The target is a DUF6950 domain-containing protein from the cold-loving marine bacterium Colwellia psychrerythraea. Its site combines a largely nonpolar patch around several helices with neighboring strands that carry acidic and hydrophobic side chains.

The target sequence: MSLSAVKKIIKDYKDKPFVWGENDCCLFAANTVLALTGKDLAVEFRGKYHTKLGAARALKKHGFTSIEQLLTAKLGQSIAPLTATYGDLALIENHQGELAAGIVFRSSVYCVGPQGLIQLPLSNVIHVWRVN

The starting binder, a 120-residue nanobody: EVQLVESGGGLVQAGGSLRLSCAASGFIPSNNRNTWYRQAPGKEREWVAAIDSSGSISYADSVKGRFTISRDNSKNTVYLQMNSLKPEDTAVYYCNVLNLGGLPGTSPYWGQGTQVTVSS

Here is the predicted structure of the unmutated complex.
Amino acid sequence: MSLSAVKKIIKDYKDKPFVWGENDCCLFAANTVLALTGKDLAVEFRGKYHTKLGAARALKKHGFTSIEQLLTAKLGQSIAPLTATYGDLALIENHQGELAAGIVFRSSVYCVGPQGLIQLPLSNVIHVWRVN
Amino acid sequence: EVQLVESGGGLVQAGGSLRLSCAASGFIPSNNRNTWYRQAPGKEREWVAAIDSSGSISYADSVKGRFTISRDNSKNTVYLQMNSLKPEDTAVYYCNVLNLGGLPGTSPYWGQGTQVTVSS
């Protein structure tokens, strides 16, 4: 996993529109992991929901009550947030205080929200998973 | 439903200290995160400090070393001790509670805010 690969993915997503089930915060994170590792965390979910409520129903349908539970089941135990590095998957609090998912790059977490790709500070991180 | 009430704001000279309180009532999620935000006039809301139910604590770089977040579970209250205050710390300070066991896009519960004004 290289710094330039993560940089390219972030550049490619800079102008992609928000679409539930295709390009949302969770799908951005999963699509990045897929591109970097070949592992598709979202294989059961991509294209299967079209609203926020639909996302929640899809998660529950597959036996998960939270994103944290899903990520732990697929990636194992989270690691210390202070050890976060580029390409890591983070659960983070966004500017509205809402729970979101993103990808660590440099000193930020990149997330897709309704207004497109945004940067959030590492201090907002709740949990981190190494995805390699 | 959770209700949050901030208190402890006021006017203080630069270099001074204030202690903010965020008192919670109602049903508080067991897996949660309490966060302090602040908003100065004409600026976007800024994340300041957080403490979660596991005891994990984090601070924004701009306040690290000057502010201390803590929690008293017996009173369902989170505190923000603010030392070495600067005029740029002037803002309305808001606390929230986020349910970490919730679904994606879970929104926090917010308090009403308390004004902090630091004079030079």

Every structure and binding effect here is computed, so however believable, none is a measurement. Residues are numbered sequentially along each chain, not by an antibody scheme.

At the start, the binder's Arg33 forms a salt bridge with target Glu93, which also takes hydrogen bonds from binder Thr35 and Tyr37. The third binding loop, CDR3, spans the strands and helices. Each variant is compared with the parent sequence, the best design so far.

CDR3's Leu103 rests against the target's helical Ala56 and Leu59. If we swap in L103T, does the predicted hold change? Yes, it improves, and the mutation stays. Threonine contacts target Ala56 and Lys60 and forms a backbone hydrogen bond with Thr65, while binder residues 105 to 107 lose hydrogen bonds. The smaller side chain may let the loop settle more comfortably.

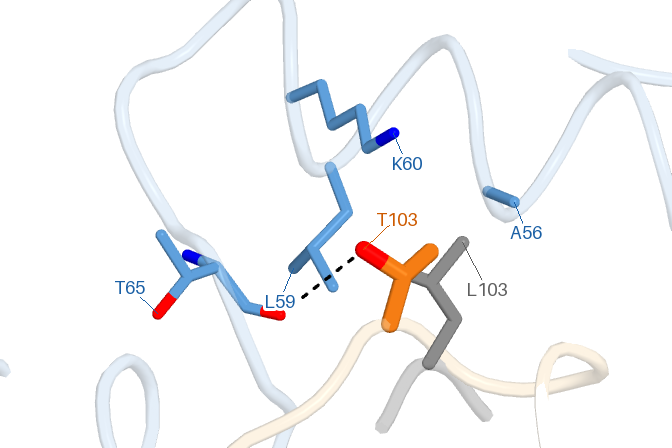
L103T beside target Ala56, Leu59, Lys60 and Thr65, with the old side chain gray, the new one orange and target residues blue. Each close-up shows one of several predicted models, with close polar atoms joined by dashes; the text goes by what most predictions agree on, which may be fewer bonds.

Next door, Gly102 grazes target Thr65 and Ser66. Would the nanobody bind better or worse after G102R? Far worse, by prediction. No reliable bound arrangement emerges, perhaps because this turn needs glycine's small size or flexibility.

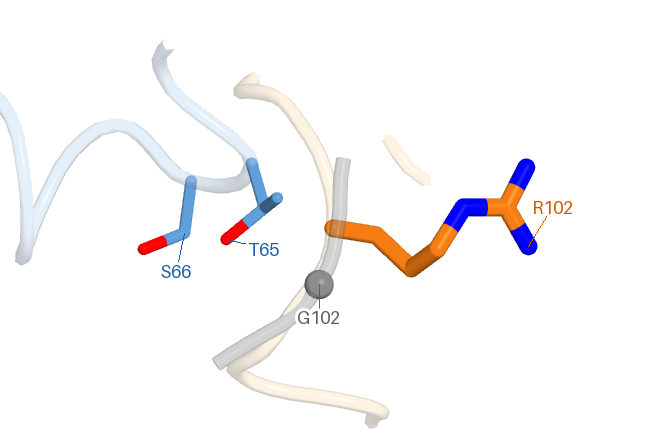
G102R near target Thr65 and Ser66.

Pro108, late in CDR3, lies against target Gly97. Is the P108Y variant predicted to bind less well than the parent sequence? Yes, much less well. Its placement becomes uncertain, suggesting that proline's compact, rigid ring helps shape the loop.

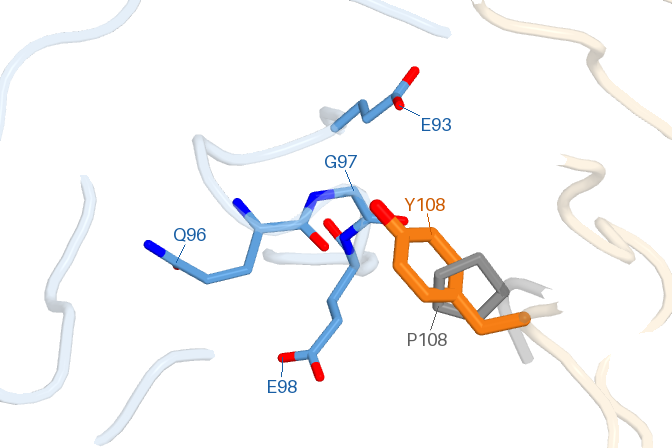
P108Y overlaid on the parent's pose, near target Gly97 and Glu98.

CDR3's Gly105 only brushes target Lys52. Does the G105N variant retain less predicted affinity? Yes, it retains less. Asparagine reaches target Trp20, Cys25 and Lys52, and its backbone hydrogen-bonds to Lys52 and Leu99, but binder Thr103 loses its bond to target Thr65. Fitting a side chain here may cost more than the new contacts repay.

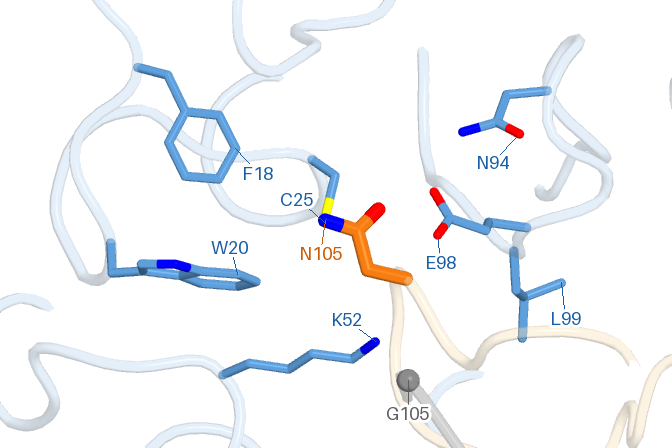
G105N among target Trp20, Cys25, Lys52 and Leu99, with the parent overlaid on the new pose.

The binder's Pro104 nestles against target Leu59 and Ile67. Should P104G help, hurt or be neutral? It is predicted to hurt badly, leaving no dependable binding position. Glycine probably sacrifices both the ring's hydrophobic contact and its stiffness.

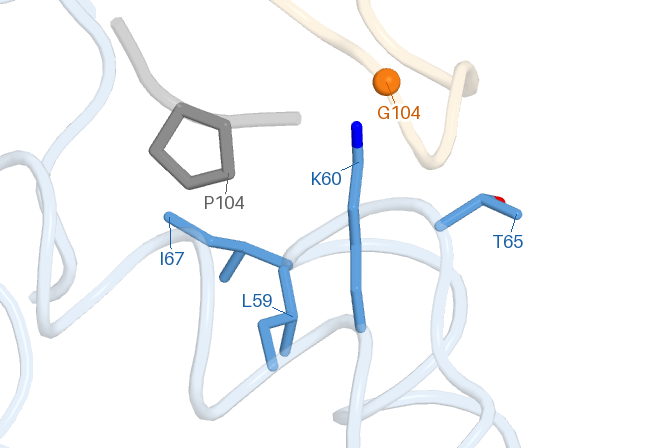
P104G overlaid on the parent's pose, beside target Leu59 and Ile67.

CDR3's Leu100 meets target Leu99 and Ile126. Might the L100R variant be expected to bind more poorly? Yes, far more poorly. The complex cannot be modelled with confidence, and a charged side chain plausibly sits badly against those greasy neighbors.

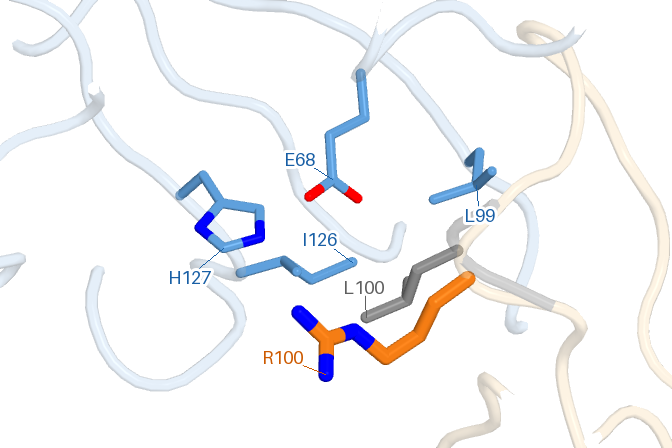
L100R near target Glu68, Leu99, Ile126 and His127.

At the base of CDR3, Asn96 makes faint contact with target Glu93 and Gly97. With N96R, does the binder hold on any differently? Yes, it loses much of its predicted hold and finds no clear placement. An acidic neighbor might seem to invite arginine, but asparagine may be needed to support the loop's base.

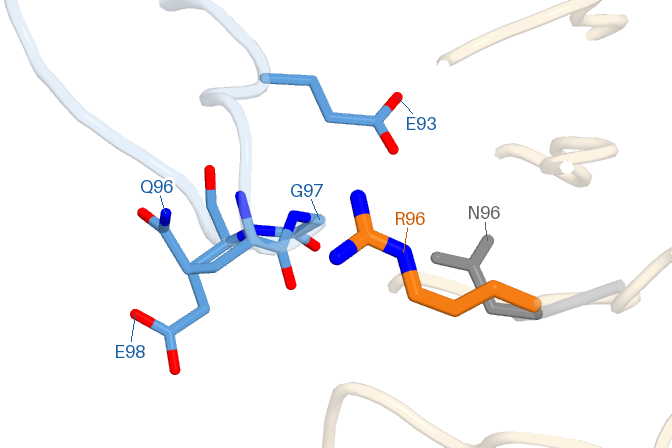
N96R overlaid on the parent's pose, near target Glu93 and Gly97.

CDR3's Ser107 has no lasting target contact in the parent sequence. Would binding be better or worse after S107P? Better, the prediction says, so it carries forward. Proline only skims target Glu98, but binder Thr103 gains contact with target Leu59, binder Pro104 with target Cys26, and binder Gly105 hydrogen-bonds to target Lys52. Although the bond to target Thr65 goes, a stiffer loop may present these neighbors better.

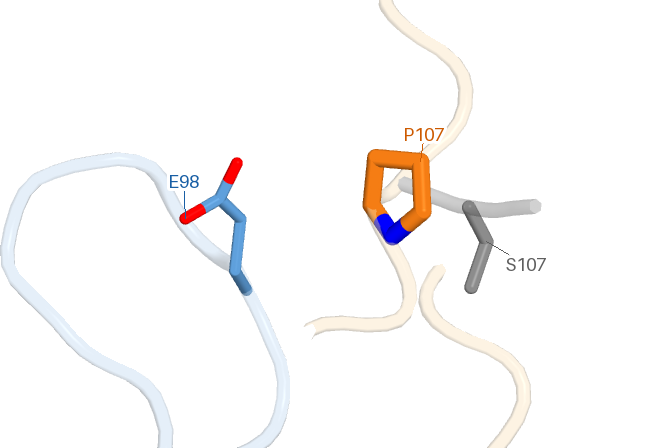
S107P beside target Glu98, with the parent overlaid on the new pose.

The binder's Gly102 now shares a backbone hydrogen bond with target Ile67. Does the G102Y variant bind less well in the model? Yes, far less well, with no trustworthy fit. Tyrosine and arginine differ chemically yet fare alike, pointing to bulk or backbone geometry as the likely problem.

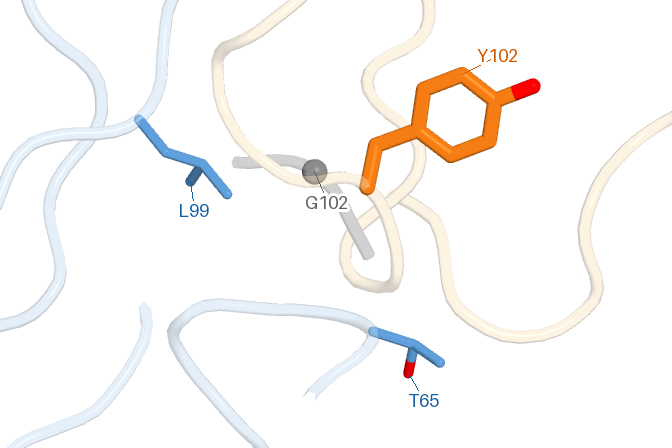
G102Y near target Thr65 and Leu99.

Binder Leu100 leans on target Ile126, and binder Pro108 on target Gly97 and Glu98. Does a variant with L100I and P108R retain less computed affinity? Yes, much less, and its position is unresolved. Losing the proline is a suspect, given P108Y, but the two mutations cannot be separated.

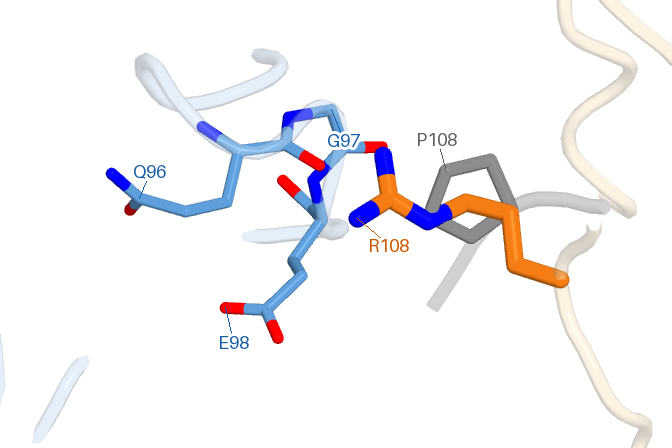
P108R overlaid on the parent's pose, near target Gln96, Gly97 and Glu98.

The backbone of binder Gly105 now hydrogen-bonds to target Lys52 and Leu99. Might we expect poorer binding from G105S? Yes, much poorer binding is expected. Serine touches target Lys52 but makes neither bond, and binder Pro104 trades target Cys26 for Ala56. Together with G105N, this suggests the loop sits best with no side chain here.

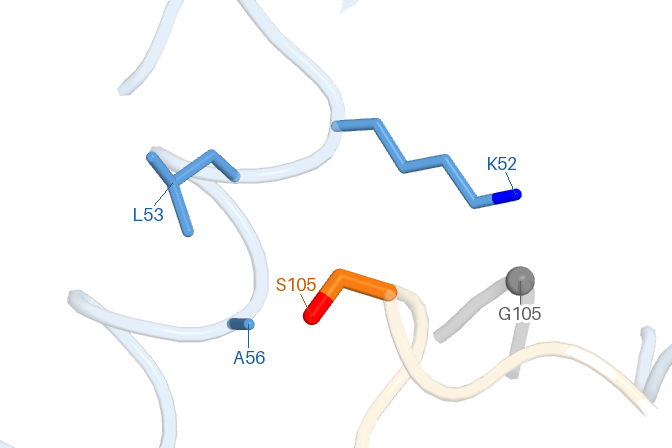
G105S near target Lys52, Leu53 and Ala56, with the parent overlaid on the new pose.

CDR1's Asn31 hydrogen-bonds to target Glu68, while CDR3's Leu98 lies against target Glu93 and Leu99. Do N31R and L98F together help, hurt or change nothing? They hurt predicted binding severely, and no convincing complex forms. Either larger side chain could crowd the interface.

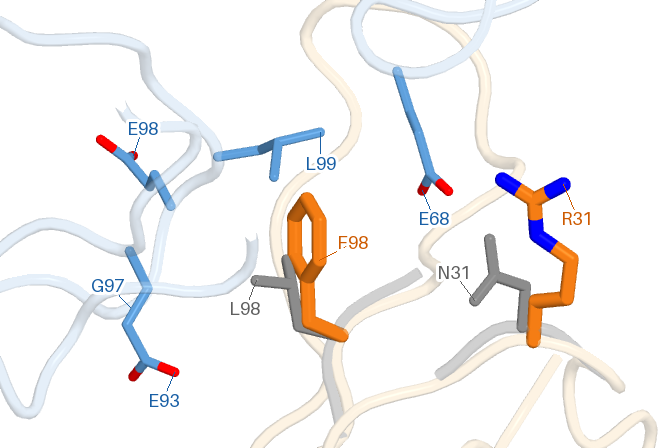
N31R and L98F overlaid on the parent's pose, near target Glu68, Glu93 and Leu99.

CDR2's Tyr59 lightly touches target Ser123, as CDR3's Gly101 does target Thr65 and Ser66. If we swap in Y59E and G101N, does the hold change? Yes, it is predicted to strengthen, and both join the parent sequence. Glu59 makes no steady contact, and Asn101 just reaches target Thr65, Ser66 and Glu68. Elsewhere, binder Arg33 gains packing against target Glu93, and binder Ser58 against target Ser123. The mutated residues' own contacts don't explain the gain, and neither can take sole credit.

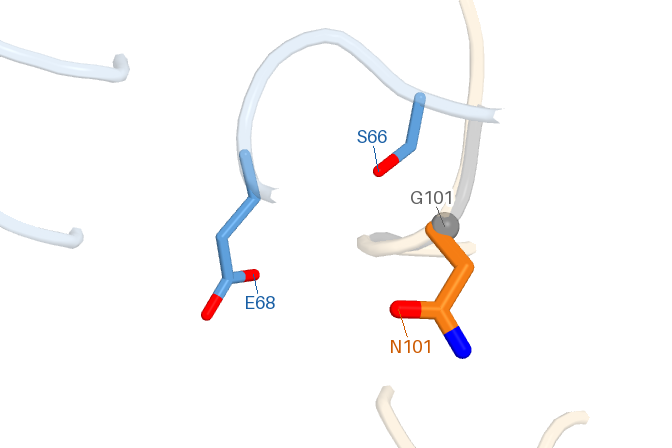
G101N beside target Ser66 and Glu68.

Besides its salt bridge to target Glu93, CDR1's Arg33 contacts target Ile126 and hydrogen-bonds to the backbone of target Ser123. Binder Pro107 skims target Glu98. Would binding be better or worse after R33S and P107Y? Far worse, according to the prediction, with no settled placement. The lost salt bridge, a looser loop, or both could be responsible.

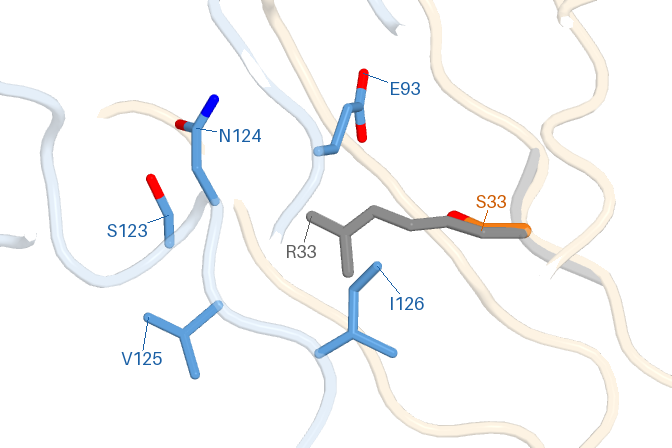
R33S overlaid on the parent's pose, near target Glu93, Ser123 and Ile126.

In CDR3, Asn96 sits at the fringe of target Glu93 and Gly97, and Asn99 grazes target Leu99. Does a variant with N96A and N99Y bind less well than the parent sequence? Yes, far less well, as modelled. Neither new residue keeps a steady contact, binder Pro104 slips from target Ala55 and Leu59, and binder Leu98 from target Glu98. One or both asparagines may support the loop's shape.

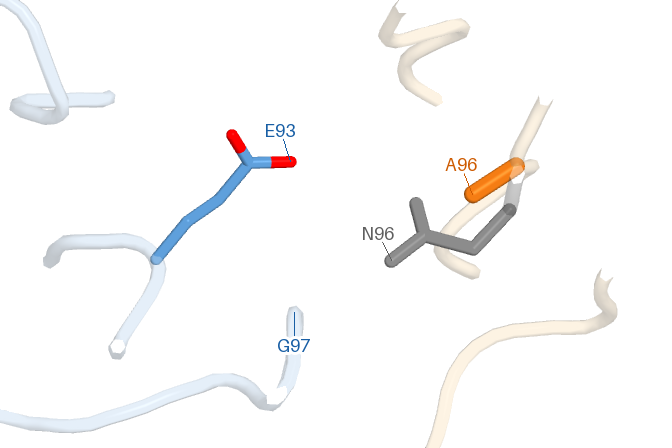
N96A near target Glu93 and Gly97.

The best design overall carries Y59E, G101N, L103T and S107P, and is predicted to bind far better than the start, with a confidently modelled interface.

Its sequence: EVQLVESGGGLVQAGGSLRLSCAASGFIPSNNRNTWYRQAPGKEREWVAAIDSSGSISEADSVKGRFTISRDNSKNTVYLQMNSLKPEDTAVYYCNVLNLNGTPGTPPYWGQGTQVTVSS

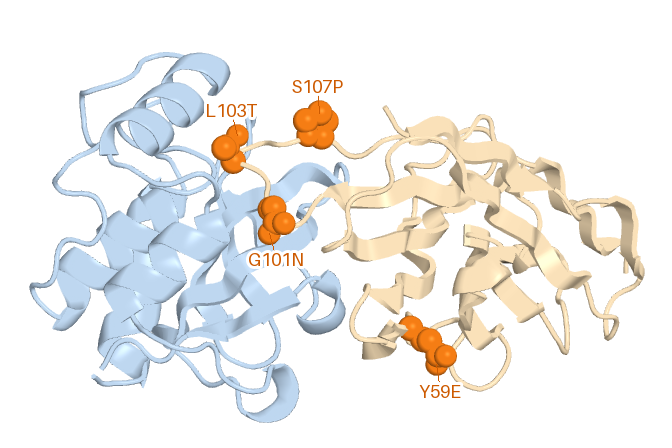
The final complex, with the target pale blue, the binder pale orange and side chains that differ from the start as orange spheres.

So what does this target want? Along its strands, the predictions favor surrounding target Glu93 with a positive charge and hydrogen-bond donors, here binder Arg33, Thr35 and Tyr37. Binder leucines 98 and 100 cover target Leu99 and Ile126. Toward the helices, binder Asn31 offers target Glu68 a polar partner, while compact Thr103 and Pro104 fit the nonpolar patch around target Leu59.

The predictions also favor a particular CDR3 shape: glycines at 102 and 105, whose backbones hydrogen-bond to the target, and prolines at 104, 107 and 108. They argue against adding side chains at those glycines, removing the prolines, or putting arginine at 96 or 100. Even a residue that hardly meets the target may matter by positioning those that do.